The surface this antibody covers is made of helices and neighbouring loops, where hydrophobic side chains lie among charged ones. It belongs to a RidA family protein from the Bacteroidota/Chlorobiota group.

Target sequence: MQRAAITDAKTIGPYSPAQQVGNFLFVSGQIGLNTLTGKLESQDIETETRQVLVNLMGILQSAGYDSSNVVSTNVYLKDINDFVKMNVVYAKYFQEGNYPTRATVQVAALPKDARIEISAIAYKSNKK

Starting antibody Fv: VH: EVQLQQSGPELVKPGASVKISCKASGYTFTSYFLHWVKQSHGKSLEWVGYTVTKYGTTGYNQKFKSKATLTLDNSSRTAYMELRSLTSEDSAVYYCVREPISLSPDGFIYWGQGTTLTVSS VL: DIKMTQSPSSMYASLGERVTITCKASQGIFNFISWFQQKPGKSPKTLIYRASNLADGVPSRFSGSGSGQDYSLTISSLEYEDMGIYYCLQDAFHPMTFGAGTKLELK

Co-folded model of the target and the binder:
Amino acid sequence: MQRAAITDAKTIGPYSPAQQVGNFLFVSGQIGLNTLTGKLESQDIETETRQVLVNLMGILQSAGYDSSNVVSTNVYLKDINDFVKMNVVYAKYFQEGNYPTRATVQVAALPKDARIEISAIAYKSNKK
Amino acid sequence: EVQLQQSGPELVKPGASVKISCKASGYTFTSYFLHWVKQSHGKSLEWVGYTVTKYGTTGYNQKFKSKATLTLDNSSRTAYMELRSLTSEDSAVYYCVREPISLSPDGFIYWGQGTTLTVSS
Amino acid sequence: DIKMTQSPSSMYASLGERVTITCKASQGIFNFISWFQQKPGKSPKTLIYRASNLADGVPSRFSGSGSGQDYSLTISSLEYEDMGIYYCLQDAFHPMTFGAGTKLELK
Repeated sequence: MQRAAITDAKTIGPYSPAQQVGNFLFVSGQIGLNTLTGKLESQDIETETRQVLVNLMGILQSAGYDSSNVVSTNVYLKDINDFVKMNVVYAKYFQEGNYPTRATVQVAALPKDARIEISAIAYKSNKK
Repeated sequence: EVQLQQSGPELVKPGASVKISCKASGYTFTSYFLHWVKQSHGKSLEWVGYTVTKYGTTGYNQKFKSKATLTLDNSSRTAYMELRSLTSEDSAVYYCVREPISLSPDGFIYWGQGTTLTVSS
Repeated sequence: DIKMTQSPSSMYASLGERVTITCKASQGIFNFISWFQQKPGKSPKTLIYRASNLADGVPSRFSGSGSGQDYSLTISSLEYEDMGIYYCLQDAFHPMTFGAGTKLELK
């Protein structure tokens, strides 16, 4: 099975933003870096979660996918007490009745002292 | 039929508080955010904040965090915005606005009729 | 905050004319944009959501397009009832932010 790296997005280390393997797209964990400044500028969990999801949507779109193609996510929170506020924002980006599978866990730390990181797997039949 | 019925016009003095209501009907109340939007002097629109009807949580625009308090009464399907320490700069039309919690086929922003607030001495 | 730069601020157009109004976001908003119309003394009505979807009851002469930072609302053939002020709204980021409006007047 052929694979192709998606190289359009900025990274902060030795990894691809995404890898396409057949009809699957594997998207690396995104943190809330502002796409204009490249910095983590969000002041609260709601704003930071929106930035993460916008960044994730940008990578999907650059590879010819959208949020309806996302079949699985992992959510990593610095503070599990942010779960409800995170959910409110997260839900906006996915279709009710067709949410991706998900795990949500608290972690000891995230890169750049981020509050949240989200990774995703997407699938699209007949991807060219 | 979707309806967002807001309370009537308010004329109040500086320094007072006012509580504006928004009663929702004709849709699944818990499937939508209710937002509040301020329209000043005919054109300038600003987002005040929102209430998540499903979870009862609120979020605010930082500019309004010390001015507004958003509350909800699920039993009456009514959202409230209280504005405190009123000044003439608070004079505006305030809208409650429905937004879907998730992407859905009928998920577009729906506007209430507006509530005019006039703050004068 | 995401700045929404809406153009033009006002315009005159004739019945049957094709009208285009644009909004430019200060960063990518990934089609999280709505367009709404407000007639004098009335509440806003949503025309287009998620960049290109027509809201219920809105005539098919209205359409939306764009991606990234650049979005447009088009009226294919202007009718008398289309007079009013048009706004864009982004909801990708909080705070939600609005264009300054485009006043559309008939010649």

HC and LC mark residues of the antibody's heavy and light chains, numbered sequentially along each chain. All structures and changes in binding described here come from computation, not experiment. Each mutant is compared with the template, the best design so far.

We begin in CDR-H3, with serine in place of HC Glu99 and isoleucine in place of HC Leu103. The glutamate forms a salt bridge with target Lys92. The leucine rests against target Tyr93, Phe94 and Gln95, while its backbone hydrogen-bonds to those of target Phe94 and Glu96. The mutant scores below the template, and no reliable binding arrangement emerges. Losing the salt bridge is a plausible cause, but the paired swaps cannot be separated.

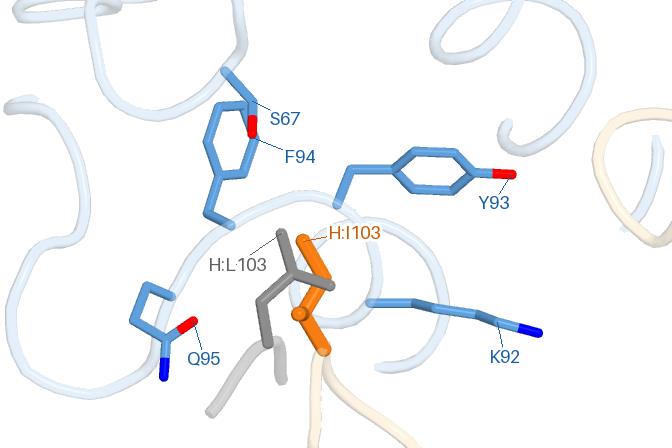
Isoleucine in place of HC Leu103 near target Lys92 to Gln95, with the old side chain gray, the new one orange and the target blue. The close-ups each come from a single predicted structure, whose polar contacts are dashed; the text follows the consensus of the predictions, so the two can differ.

Now take serine in place of HC Leu103 alone, at the same contact with target Tyr93 to Glu96. Predicted binding is about unchanged, and the template stays. Serine gives up the leucine's contacts and pairs its backbone with that of target Lys92. LC Asp91 loses a backbone hydrogen bond to that lysine, but LC Phe32 and LC Ala92 gain packing on target Met57 and Val54, respectively, which may compensate.

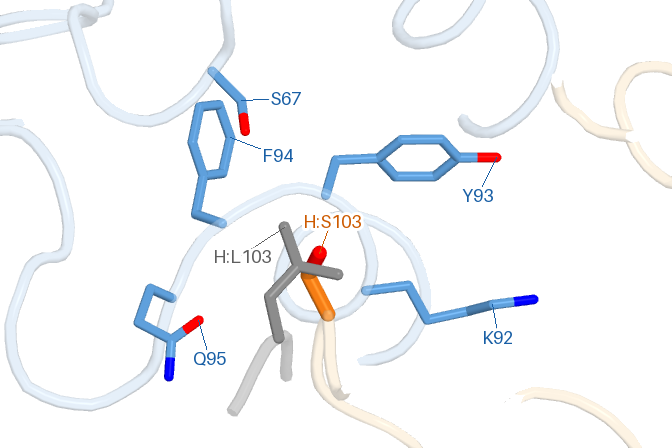
Serine in place of HC Leu103, with target Lys92, Tyr93, Phe94 and Gln95.

In CDR-L1, consider arginine in place of LC Phe32, whose ring lies against target Lys92 and Tyr93. This is a poorer predicted binder, and the model cannot place it with confidence. Exchanging an aromatic ring for a positive charge beside a lysine probably costs packing and adds repulsion.

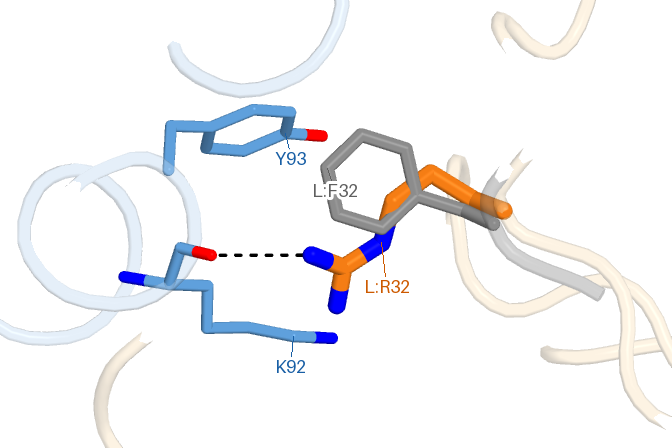
Arginine in place of LC Phe32, with target Lys92 and Tyr93.

The next mutant has isoleucine in place of HC Leu103, on the target's Tyr93 to Glu96 stretch, and leucine in place of LC Phe93, which touches target Gln51 and Val54 from CDR-L3. It scores far above the template and replaces it. HC Ile103 keeps the old contacts, LC Leu93 additionally reaches target Arg50, and HC Tyr50 gains a hydrogen bond to that arginine. A closer fit around Arg50 may be the reason, though neither swap is tested alone. Since isoleucine is accommodated here, the earlier loss more likely came from removing HC Glu99.

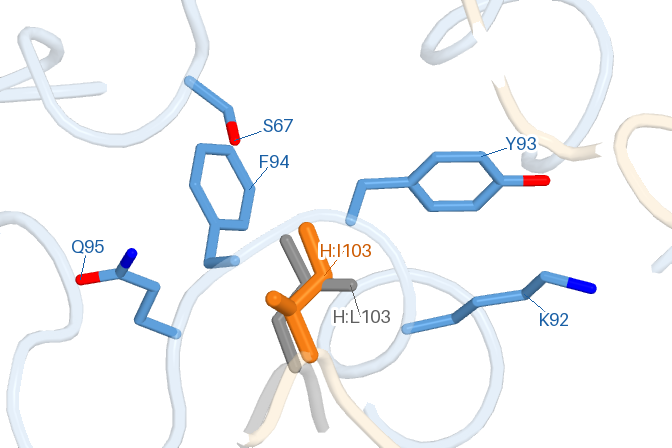
Isoleucine in place of HC Leu103, with target Lys92, Tyr93, Phe94 and Gln95.

CDR-H1 is next, with lysine in place of HC Ser31, which has no consistent contact with the target. The result is a predicted gain, and the lysine is carried forward. It forms a salt bridge with target Glu96, presumably because its long, positive side chain spans a gap that serine cannot.

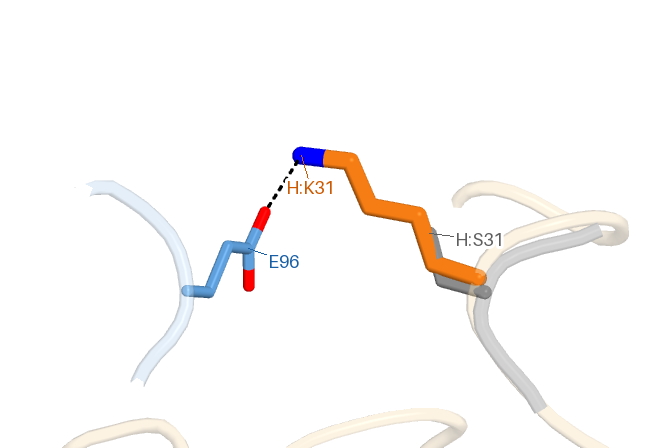
Lysine in place of HC Ser31, with target Glu96.

What about glutamine in place of HC Ile101, whose backbone hydrogen-bonds to that of target Lys92? The mutant scores level with the template, which is retained. The same bond persists, suggesting that the main chain does the work at this position.

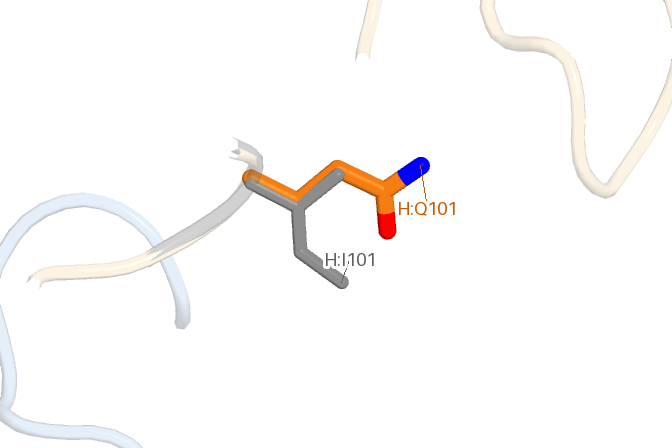
Glutamine in place of HC Ile101, with no target residue near enough to be drawn.

Two swaps come together in CDR-L3: tyrosine in place of LC Asp91 and lysine in place of LC Ala92. The aspartate holds target Lys92 through a salt bridge, packing and a backbone hydrogen bond, while the alanine's backbone bonds to target Tyr93. A large predicted loss follows, and the antibody sits differently. The backbone of LC Tyr91 now bonds to target Arg50, and LC Lys92 bonds to target Thr35. Removing an acid and adding a base near the target's lysine probably disfavors the original arrangement, though either swap could be responsible.

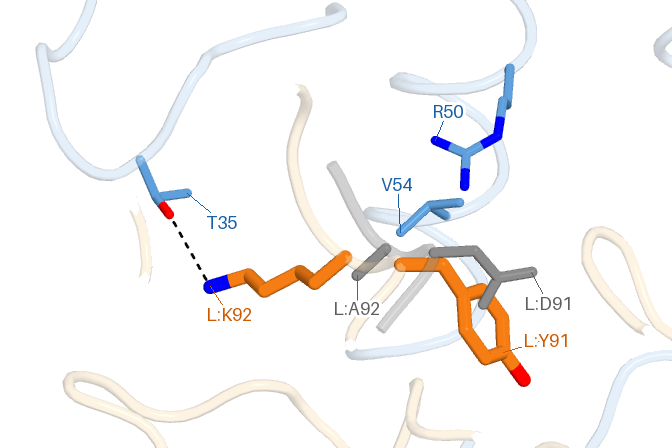
Tyrosine in place of LC Asp91 and lysine in place of LC Ala92, with the old binder overlaid on the new pose, beside target Thr35, Arg50 and Val54.

With phenylalanine in place of HC Tyr50, we turn to the CDR-H2 residue that hydrogen-bonds to target Arg50. This mutant is a much poorer predicted binder. The bond is gone and the ring only grazes the arginine. Because the two side chains differ by just a hydroxyl, that group appears to be an important anchor.

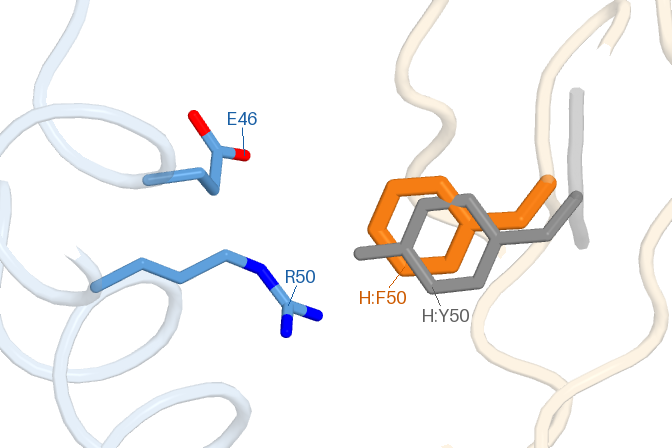
Phenylalanine in place of HC Tyr50, with target Glu46 and Arg50.

Back in CDR-H3, put threonine in place of HC Ser102, which in this template touches target Ala91 and Tyr99 and hydrogen-bonds to the latter. The mutant scores below the template. Yet threonine keeps that bond, adds bonds to the backbone of target Ala91 and Phe94, and packs against target Ala91 and Glu96. These contacts do not explain the loss.

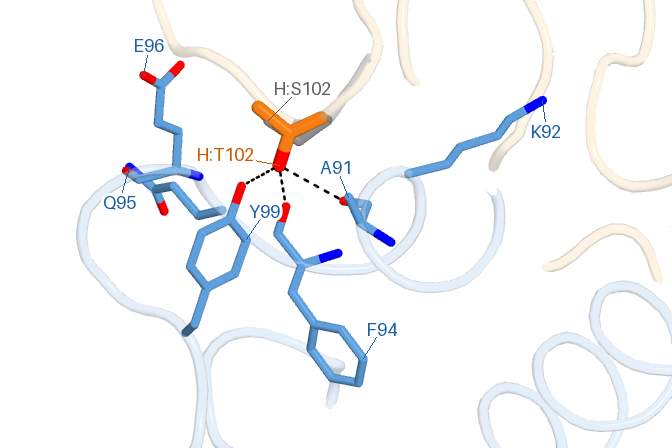
Threonine in place of HC Ser102, with target Ala91, Phe94, Glu96 and Tyr99.

Consider methionine in place of LC Phe30, a CDR-L1 residue lying across target Val54, Met57, Gly58 and Gln61. There is essentially no predicted change, so phenylalanine stays. Methionine covers the same helical patch except for Val54, which suggests that an aromatic ring is not required.

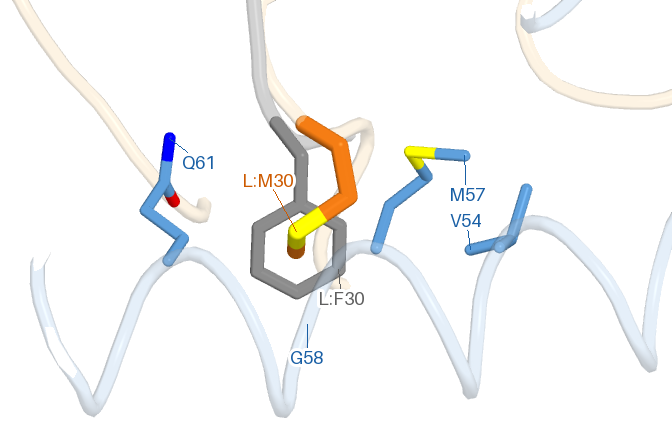
Methionine in place of LC Phe30, with target Val54, Met57, Gly58 and Gln61.

Another mutant has histidine in place of LC Phe30, on that same patch, and isoleucine in place of LC Leu93, which contacts target Arg50 and Val54. The pair brings a predicted loss. Histidine still touches target Val54, Met57 and Gly58 and hydrogen-bonds to Gln61. Isoleucine contacts target Gln51 and Val54 but not Arg50, and HC Ser102 loses its bond to target Tyr99. A polar ring on a largely nonpolar patch could be the cause, as could reduced packing on the arginine.

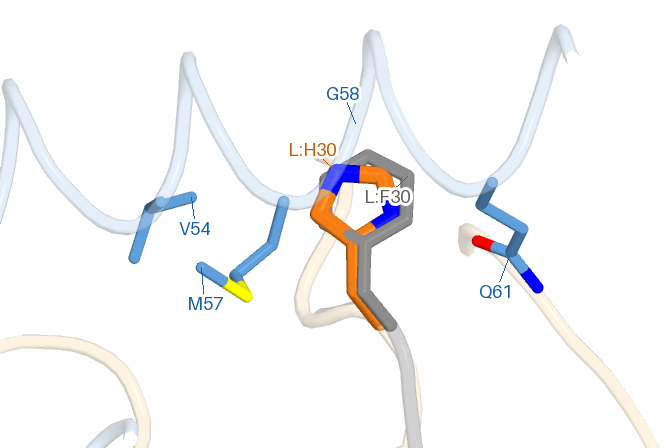
Histidine in place of LC Phe30, with target Val54, Met57, Gly58 and Gln61.

Now try valine in place of LC Phe30, again facing the helix from target Val54 to Gln61. This is a better predicted binder and becomes the template. Valine packs against target Val54, Met57 and Gln61, and its backbone gains a hydrogen bond to Gln61. A compact hydrophobic side chain may let the loop approach more closely than phenylalanine or methionine allows.

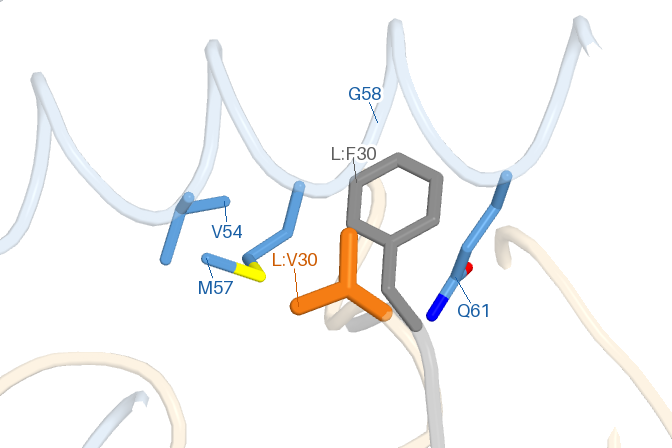
Valine in place of LC Phe30, with target Val54, Met57, Gly58 and Gln61.

Next come arginine in place of HC Tyr55 and threonine in place of HC Ile103. The tyrosine, in CDR-H2, covers target Val84 and Val88, and the isoleucine holds target Tyr93 to Glu96 through packing and backbone bonds. The mutant scores far below the template. Arginine touches only target Val84, and threonine only target Lys92. LC Gln27 gains a bond to target Thr35, but HC Tyr50 loses its bond to target Arg50, HC Ser102 leaves target Tyr99, and LC Val30 leaves target Val54. Making two hydrophobic contacts polar seems to loosen the interface widely. Serine was tolerated at HC position 103 in an earlier template, so threonine cannot be assumed to be the cause.

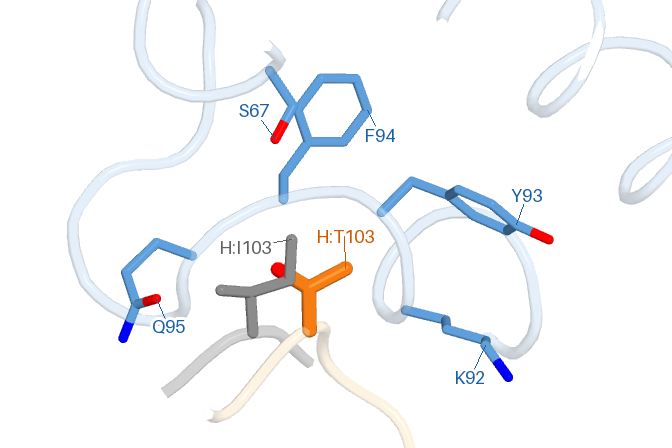
Threonine in place of HC Ile103, with target Lys92, Tyr93, Phe94 and Gln95.

In CDR-L1, take threonine in place of LC Gln27, which leans on target Leu36. It scores about even with the template and is not adopted. Threonine keeps the contact and hydrogen-bonds to target Thr35, a bond that may be too exposed to water to add much.

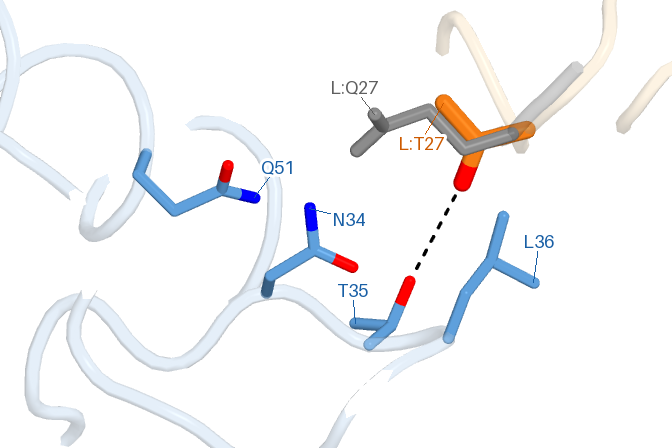
Threonine in place of LC Gln27, with target Asn34, Thr35, Leu36 and Gln51.

The best design overall carries HC Lys31, HC Ile103, LC Val30 and LC Leu93. It is a far better predicted binder than the starting antibody, and its interface is modelled with confidence.

Final sequence: VH: EVQLQQSGPELVKPGASVKISCKASGYTFTKYFLHWVKQSHGKSLEWVGYTVTKYGTTGYNQKFKSKATLTLDNSSRTAYMELRSLTSEDSAVYYCVREPISISPDGFIYWGQGTTLTVSS VL: DIKMTQSPSSMYASLGERVTITCKASQGIVNFISWFQQKPGKSPKTLIYRASNLADGVPSRFSGSGSGQDYSLTISSLEYEDMGIYYCLQDALHPMTFGAGTKLELK

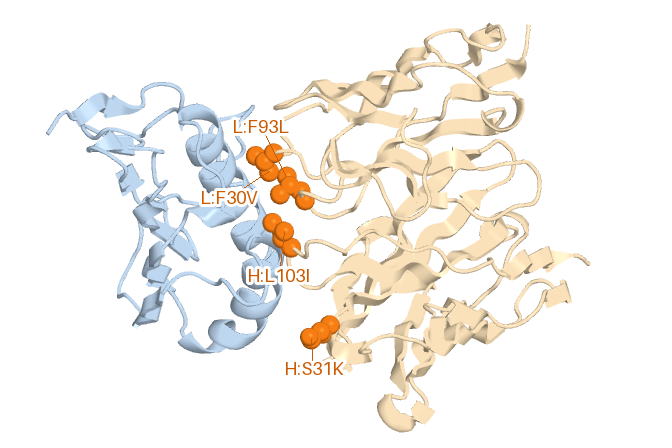
The whole final complex, with the target pale blue, the binder pale orange and side chains that differ from the start as orange spheres.

For this target, the predictions favor matching its charged residues: acids at HC 99 and LC 91 for target Lys92, lysine at HC 31 for target Glu96, and a tyrosine hydroxyl at HC 50 for target Arg50, which LC His94 also contacts. Around these they favor hydrophobic packing, with valine at LC 30 and leucine at LC 93 on the helix bearing target Val54, phenylalanine at LC 32 against target Tyr93, and HC Phe33, Val52 and Tyr55 over target Val88. In CDR-H3, the preferred design pairs its backbone with the target's, using isoleucine at HC 103 and a small serine at HC 102, while HC 101 and LC 27 tolerate the alternatives tried. The predictions argue against removing the acids, placing positive charge near target Lys92 or deleting the HC Tyr50 hydroxyl, and they show that an extra hydrogen bond need not bring a gain.